Target, the exodeoxyribonuclease 7 small subunit from a Caldilineaceae bacterium: MSKTEDVPQADLIADLTYEAALARLEELLNELETGDLPLDDALTRYEEGVMLAARCERLLEEAALRVRRWQGDEAPADFADWE

Starting design, a 66-residue minibinder: DEIDEEAEKIIIKDMEKMKKVLSKLAKLLEKLAEGVEDEEDSEKIEKIAKTLSSIADSFSKLVDAA

This is the structural model for those sequences.
């Protein structure tokens, strides 16, 4: 009931895909560039932006690790170095 | 190997894009800070700036490691 009103911003961002998080981040950037926001609203957007950027960083880090090193990680790599 | 290399290039391109976005946020935050005189608000800005720098450093390390 009131849980939807109390959902933390971090929980909402934690479920975003990379594309969604990036799109939201770019939207925030546009709003901040306009410069019409009161200070408190601008700070809230910067805080959301930080969380979105952290989400993107984790997703890209995980993707890079999977692609670079572990193409055959879930399958035995008899030859060891399929690069 | 070429497939792995192409996928890695796409990921690196996205990391570079994120570095540019973070640089823009940092510039806008610096401009916002110029107008702030309240110490409580200044502390919030400093915390945000430190976190942005930390994330930007992480992207730089990921790009260098690739």

The binder lays two helices along a largely helical site. A hydrophobic strip on the target includes Leu25, Leu29, Leu39, Tyr46, Val50, Ala53 and Leu60, and is bordered by acidic residues such as Glu33, Asp40, Glu47 and Glu57. All structures and binding effects here are computed rather than measured, and may be mistaken.

## Variant 1: L28K/L29I/D41E

Binder Leu28 rests against target Leu32 and Glu33, binder Leu29 against target Tyr46, and binder Asp41 against target Leu39. This variant is predicted to bind much less tightly than the parent sequence, meaning the best design so far.

Binder Lys28 trades target Leu32 for Leu29, binder Ile29 keeps the old contacts, and binder Glu41 sits close to target Asp40. A charge on the hydrophobic strip and repulsion between acids could both contribute.

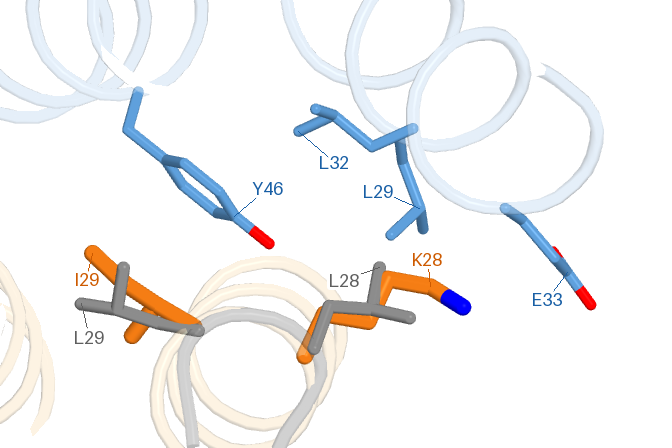
L28K/L29I beside target Leu29, Leu32, Glu33 and Tyr46, with old side chains gray, new ones orange and target residues blue. In every panel, a dashed line is a polar contact in that particular model; a bond that most other predictions lack is treated as absent in the text.

## Variant 2: L29F

Binder Leu29 meets target Tyr46 through packing and a backbone hydrogen bond. Introduced into the parent sequence, L29F produces a large predicted loss in binding.

The complex can no longer be modelled reliably. The space beside the tyrosine probably cannot take a rigid aromatic ring.

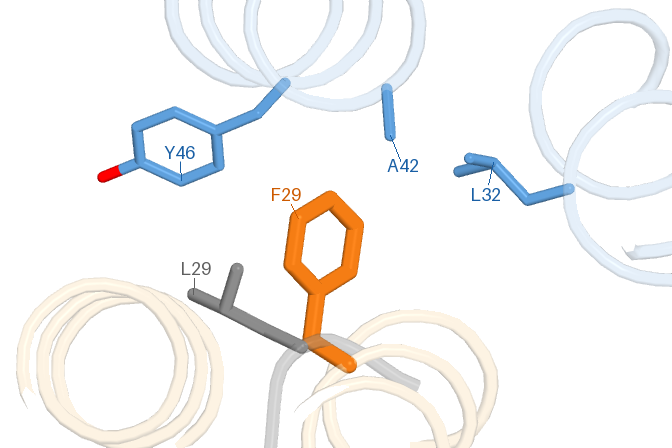
L29F with target Leu32, Ala42 and Tyr46.

## Variant 3: E8W/L25Y/I48S

Binder Glu8 forms a salt bridge with target Arg68. Binder Leu25 touches target Leu25, Leu29 and Tyr46, while binder Ile48 touches target Tyr46 and Glu47. Under this variant, interaction is expected to be strongly disfavored.

No dependable structure emerges. Crowding at binder position 25 and lost hydrophobic surface at 48 are plausible causes, but the swaps cannot be separated.

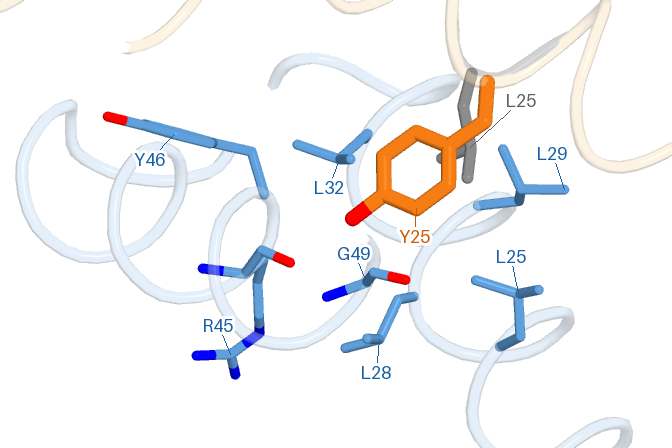
L25Y among target Leu25, Leu29, Leu32 and Tyr46.

## Variant 4: D14E/V21I

Binder Asp14 lies against target Tyr18 and Leu60, and binder Val21 against target Leu25. Compared with the parent sequence, D14E/V21I produces tighter predicted binding.

Both positions keep their partners, and binder Glu14 adds a hydrogen bond to target Tyr18. Glutamate's longer reach may help, as may isoleucine's extra carbon against the target leucine. Both swaps are carried forward.

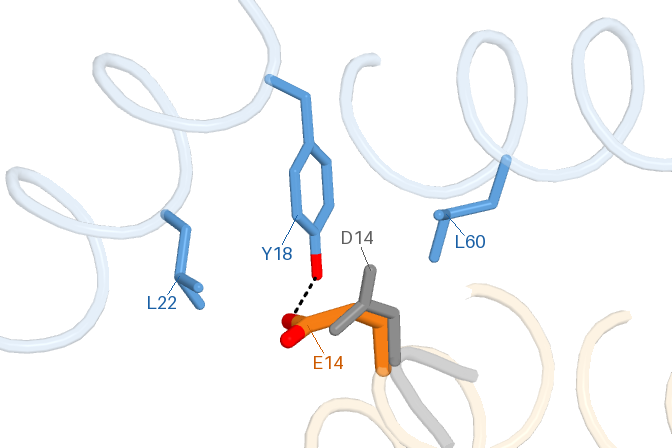
D14E with target Tyr18, Leu22 and Leu60.

## Variant 5: L25E

Binder Leu25 now sits against target Leu29 and Tyr46. What L25E does to modelled binding is weaken it sharply.

The glutamate keeps target Leu29 but loses Tyr46. Burying a carboxylate among nonpolar residues likely strips away its water with little in return.

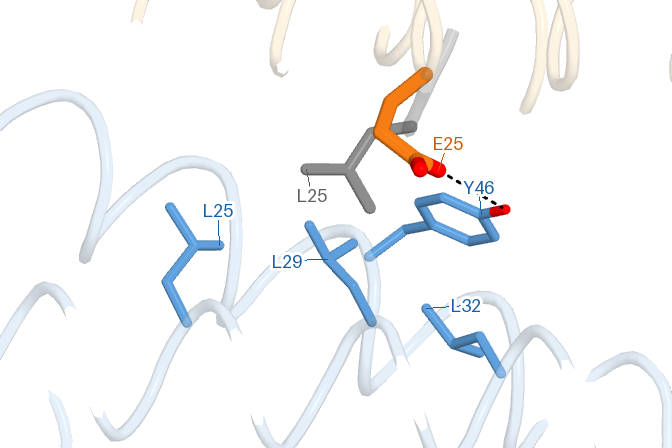
L25E with target Leu25, Leu29, Leu32 and Tyr46.

## Variant 6: E8V/L25S

In the parent sequence, Glu8 only grazes target Val67, and binder Leu25 spans target Leu29 and Tyr46. Should E8V/L25S be made, recognition of the target is predicted to deteriorate.

Binder Val8 settles against target Val67. Binder Ser25 makes a backbone hydrogen bond with target Tyr46 but gives up the leucine's packing, which probably outweighs the gains.

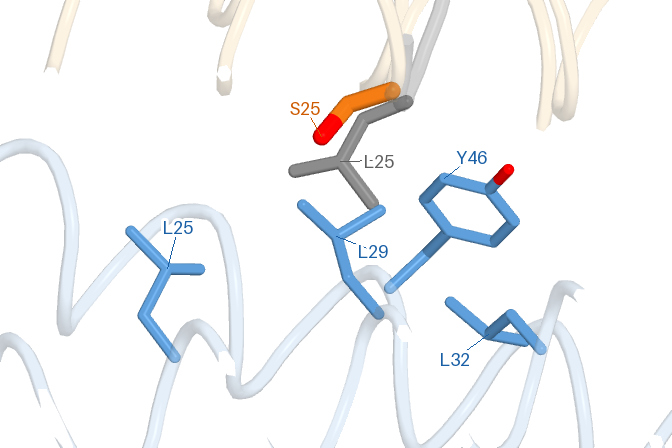
L25S with target Leu25, Leu29, Leu32 and Tyr46.

## Variant 7: L25N/L28I/L62R

These binder leucines touch, respectively, target Leu29 and Tyr46, Leu32 and Glu33, and Glu57 and Glu61. The variant is computed to bind far less tightly than the parent sequence.

Binder Asn25 keeps its partners and hydrogen-bonds to target Tyr46, but binder Ile28 hardly reaches the target, and binder Arg62 approaches target Arg68. Buried polarity, lost packing and charge repulsion may each play a part.

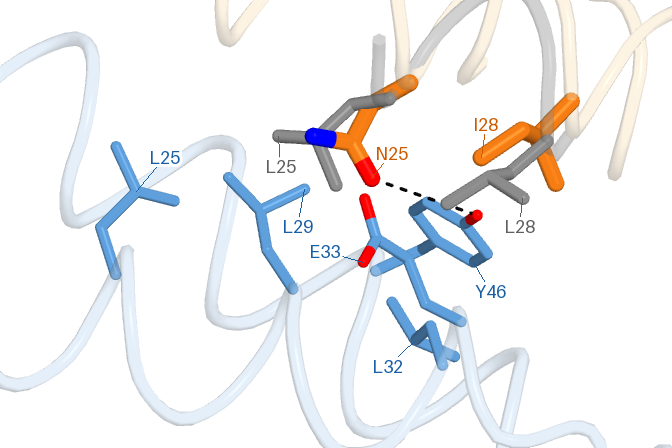
L25N/L28I with target Leu25, Leu29, Leu32, Glu33 and Tyr46.

## Variant 8: K24R/F59Y

Binder Lys24 leans on target Leu29, and binder Phe59 on target Glu57 and Leu60. Introduced into the parent sequence, K24R/F59Y produces a predicted loss in binding.

That packing survives, binder Arg24 adds a salt bridge to target Glu33, and binder Tyr59 hydrogen-bonds to the backbone of target Glu57. These contacts do not explain the loss, though partly burying the new hydroxyl might.

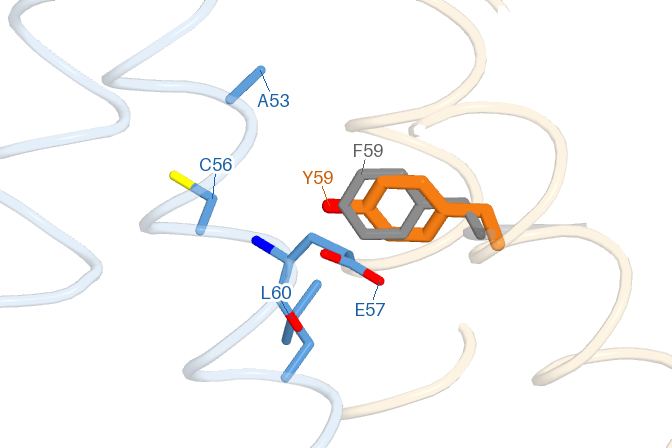
F59Y with target Ala53, Cys56, Glu57 and Leu60.

## Variant 9: K17N/F59L/L62I

Binder Lys17 contacts target Leu22. Binder Phe59 and Leu62 share target Glu57 and reach its Leu60 and Glu61, respectively. Under this variant, interaction is expected to be essentially unaffected.

Binder Asn17 only brushes the target and binder Leu59 loses target Leu60, while binder Ile62 gains a backbone hydrogen bond to target Arg68. Losses and gains may cancel, and the swaps are not kept.

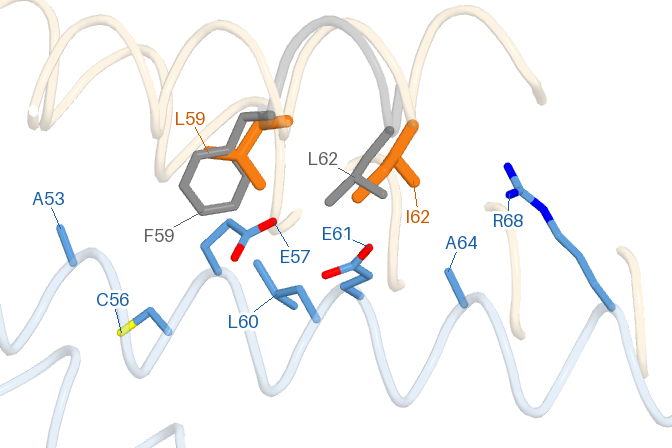
F59L/L62I with target Glu57, Leu60, Glu61 and Arg68.

## Variant 10: E8K

Binder Glu8 makes only marginal contact with target Val67. Compared with the parent sequence, E8K produces tighter modelled binding.

Binder Lys8 lies against Trp70 in a target loop, and binder Ile11, Ile12 and Met15 join it. Lysine's long, positively tipped side chain suits an aromatic ring and may help this cluster form. Reversing the charge may also suit such an acidic target. E8K is carried forward.

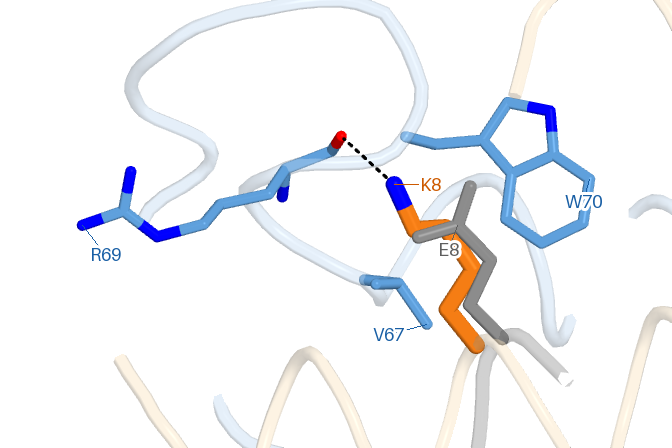
E8K with target Val67, Arg69 and Trp70.

## Variant 11: I3P

Binder Ile3, near the start of the first helix, has no lasting contact with the target. What I3P does to predicted binding is weaken it.

Proline has no steady partner either, yet binder Lys8, Ile11 and Ile12 all lose target Trp70. It may act indirectly by reshaping the start of the helix.

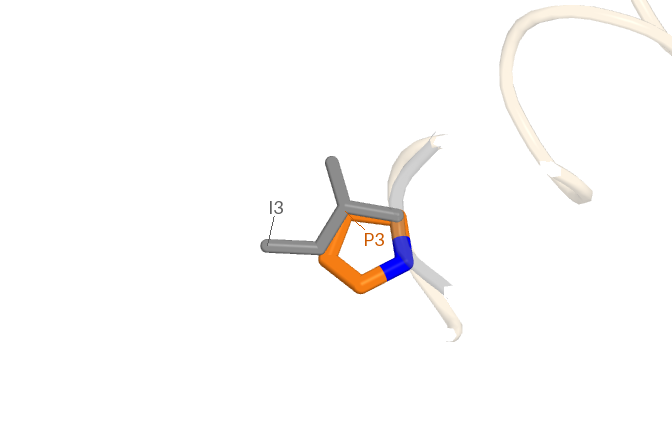
I3P, with no target residue near enough to draw.

## Variant 12: E14K/I21R/F59W

Binder Glu14 hydrogen-bonds to target Tyr18, binder Ile21 covers target Leu25, and binder Phe59 meets target Glu57 and Leu60. Should these swaps be made, recognition is expected to deteriorate severely.

The binder cannot be placed with confidence. Possible causes are a lost hydrogen bond, a charge on the hydrophobic strip and an oversized ring.

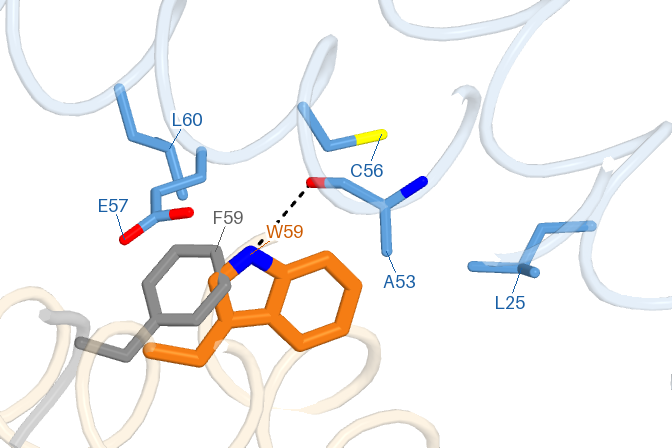
F59W with target Leu25, Ala53, Cys56, Glu57 and Leu60.

## Variant 13: K20S/I55L

Binder Lys20 has no stable target partner, while binder Ile55 covers target Ala53, Ala54 and Glu57. This variant is predicted to bind less tightly than the parent sequence.

Binder Leu55 loses target Glu57, and target Trp70 shifts from binder Lys8, Ile11 and Ile12 to binder Ile3 and Asp4. Leucine may fit less well, or serine may destabilize the first helix.

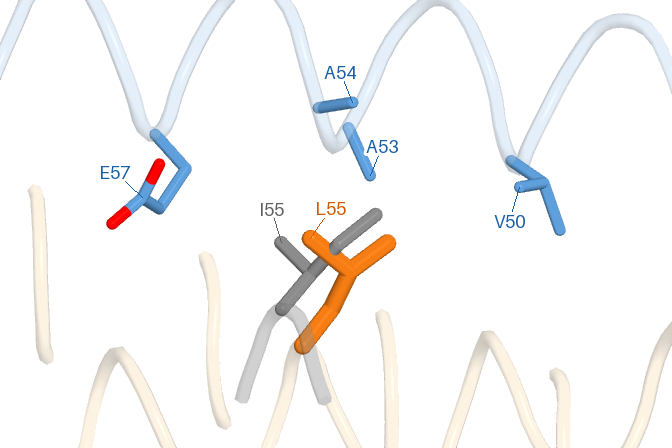
I55L with target Val50, Ala53, Ala54 and Glu57.

## Variant 14: E14I/K24M/S58Q

Binder Glu14 and Ser58 hydrogen-bond to target Tyr18 and Glu57, respectively, and binder Lys24 touches target Leu29. Introduced into the parent sequence, these swaps produce a large computed loss in binding.

No trustworthy arrangement of the complex results. Isoleucine cannot make glutamate's side-chain hydrogen bond, and glutamine may be too long to replace serine, but the cause remains uncertain.

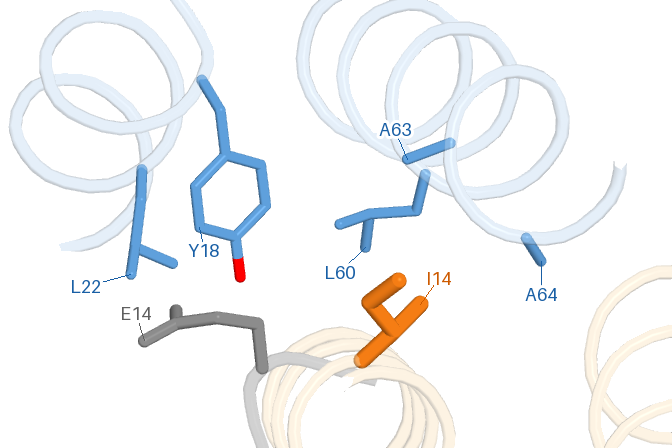
E14I with target Tyr18, Leu22, Leu60, Ala63 and Ala64.

## Variant 15: K24R/K44R/T51D

Binder Lys24 touches target Leu29, binder Lys44 skims target Leu43 and Glu47, and binder Thr51 meets target Val50. Under this variant, interaction is predicted to be favored.

Binder Arg44 forms salt bridges with target Asp40 and Glu47 and a hydrogen bond with target Thr44. Binder Arg24 pairs with target Glu33, and binder Asp51 stays on target Val50. Arginine's broad charged head appears to suit the acidic rim, although no swap is tested alone. All three are carried forward.

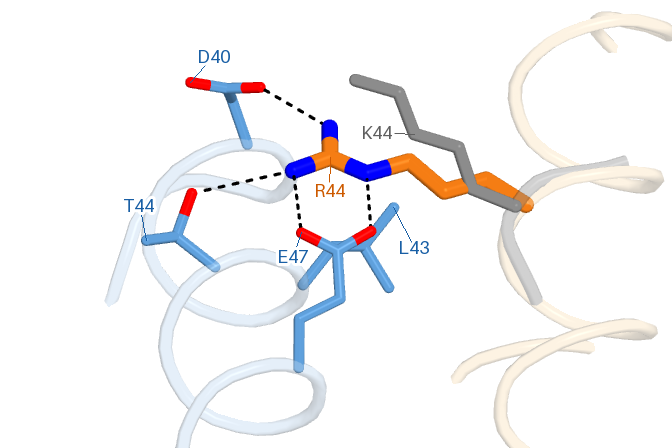
K44R with target Asp40, Leu43, Thr44 and Glu47.

## Variant 16: K17H

Binder Lys17 rests on target Leu22. Compared with the parent sequence, K17H produces roughly equivalent predicted binding.

Histidine keeps that contact and adds a hydrogen bond to target Glu26, which may be worth little where water can compete. The swap is not kept.

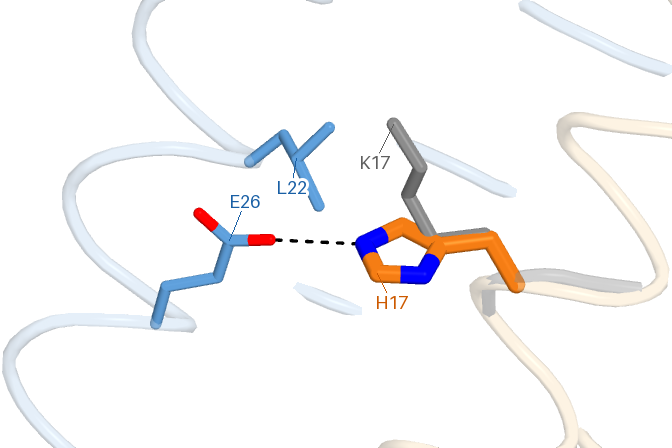
K17H with target Leu22 and Glu26.

## Variant 17: I3P/K17H

Binder Ile3 lacks a steady target contact, and binder Lys17 touches target Leu22. What this pair does to modelled binding is weaken it.

Binder His17 again bonds to target Glu26, while binder Lys8, Ile11 and Ile12 again lose target Trp70. Since K17H alone is about neutral, proline is the likely cause.

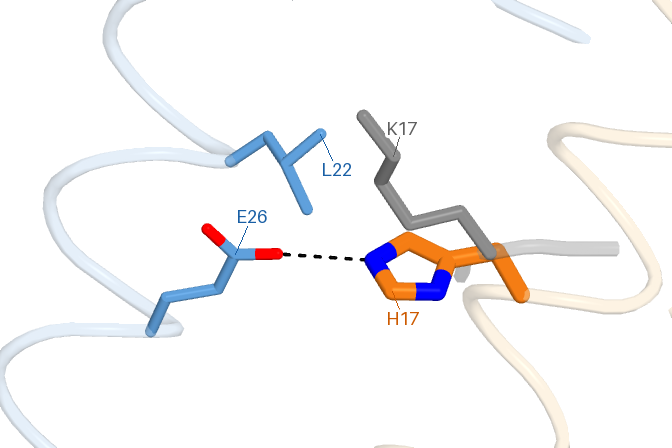
The K17H swap of this pair, beside target Leu22 and Glu26.

## Variant 18: A7V/E14M/L28N

Binder Ala7 just reaches target Val67, binder Glu14 hydrogen-bonds to target Tyr18, and binder Leu28 lies against target Leu32 and Glu33. Should these swaps be made, recognition is predicted to deteriorate greatly.

Binder Val7 packs against target Val67, and binder Asn28 makes hydrogen bonds but loses the leucine's packing. Binder Met14 drops the bond to target Tyr18, and much of the cluster on target Trp70 comes apart. Together, these losses probably outweigh the new contacts.

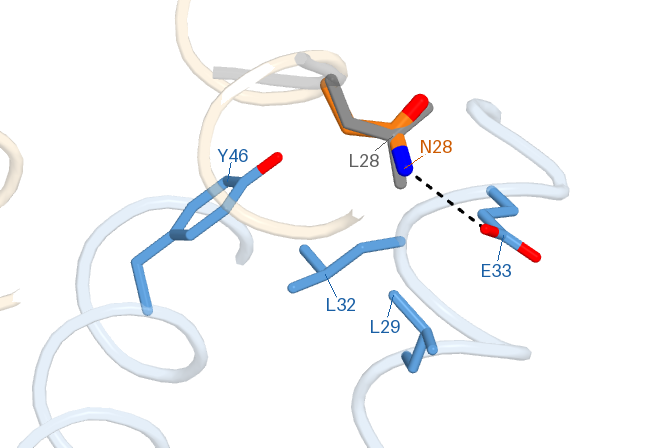
L28N with target Leu29, Leu32, Glu33 and Tyr46.

## The resulting design

The best design overall is variant 15, which carries E8K/D14E/V21I/K24R/K44R/T51D and is predicted to bind far better than the starting design.

Final sequence: DEIDEEAKKIIIKEMEKMKKILSRLAKLLEKLAEGVEDEEDSERIEKIAKDLSSIADSFSKLVDAA

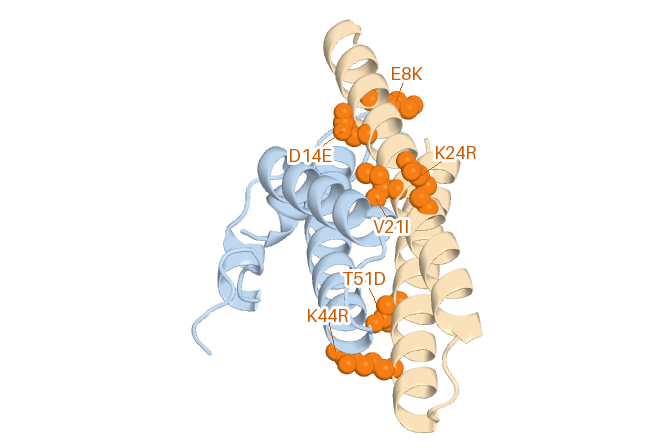
The whole final complex, with the target pale blue, the binder pale orange and the side chains that differ from the start as orange spheres.

The predictions favor a binder with an aliphatic core: Leu25, Leu28 and Leu29 around target Leu29, Leu32 and Tyr46. Binder Met18, Ile21, Ile48, Leu52 and Ile55 continue that surface, though none is tested alone. At binder position 59, phenylalanine serves and leucine appears tolerable, while tyrosine and tryptophan occur only in variants predicted to bind less well.

Around the core, the favored binder has a glutamate at 14 to reach target Tyr18, and a lysine at 8 that joins its Ile11, Ile12 and Met15 on target Trp70. It also has arginines at 24 and 44 facing the target's acidic rim, with the caveat that they are favored only as part of a group of swaps. Binder position 17 is permissive.

The predictions argue against polar or charged residues at binder positions 25 and 28, phenylalanine at 29, proline at 3, and like charges near target Asp40 or Arg68. In these models, an added hydrogen bond does not make up for lost packing in the core.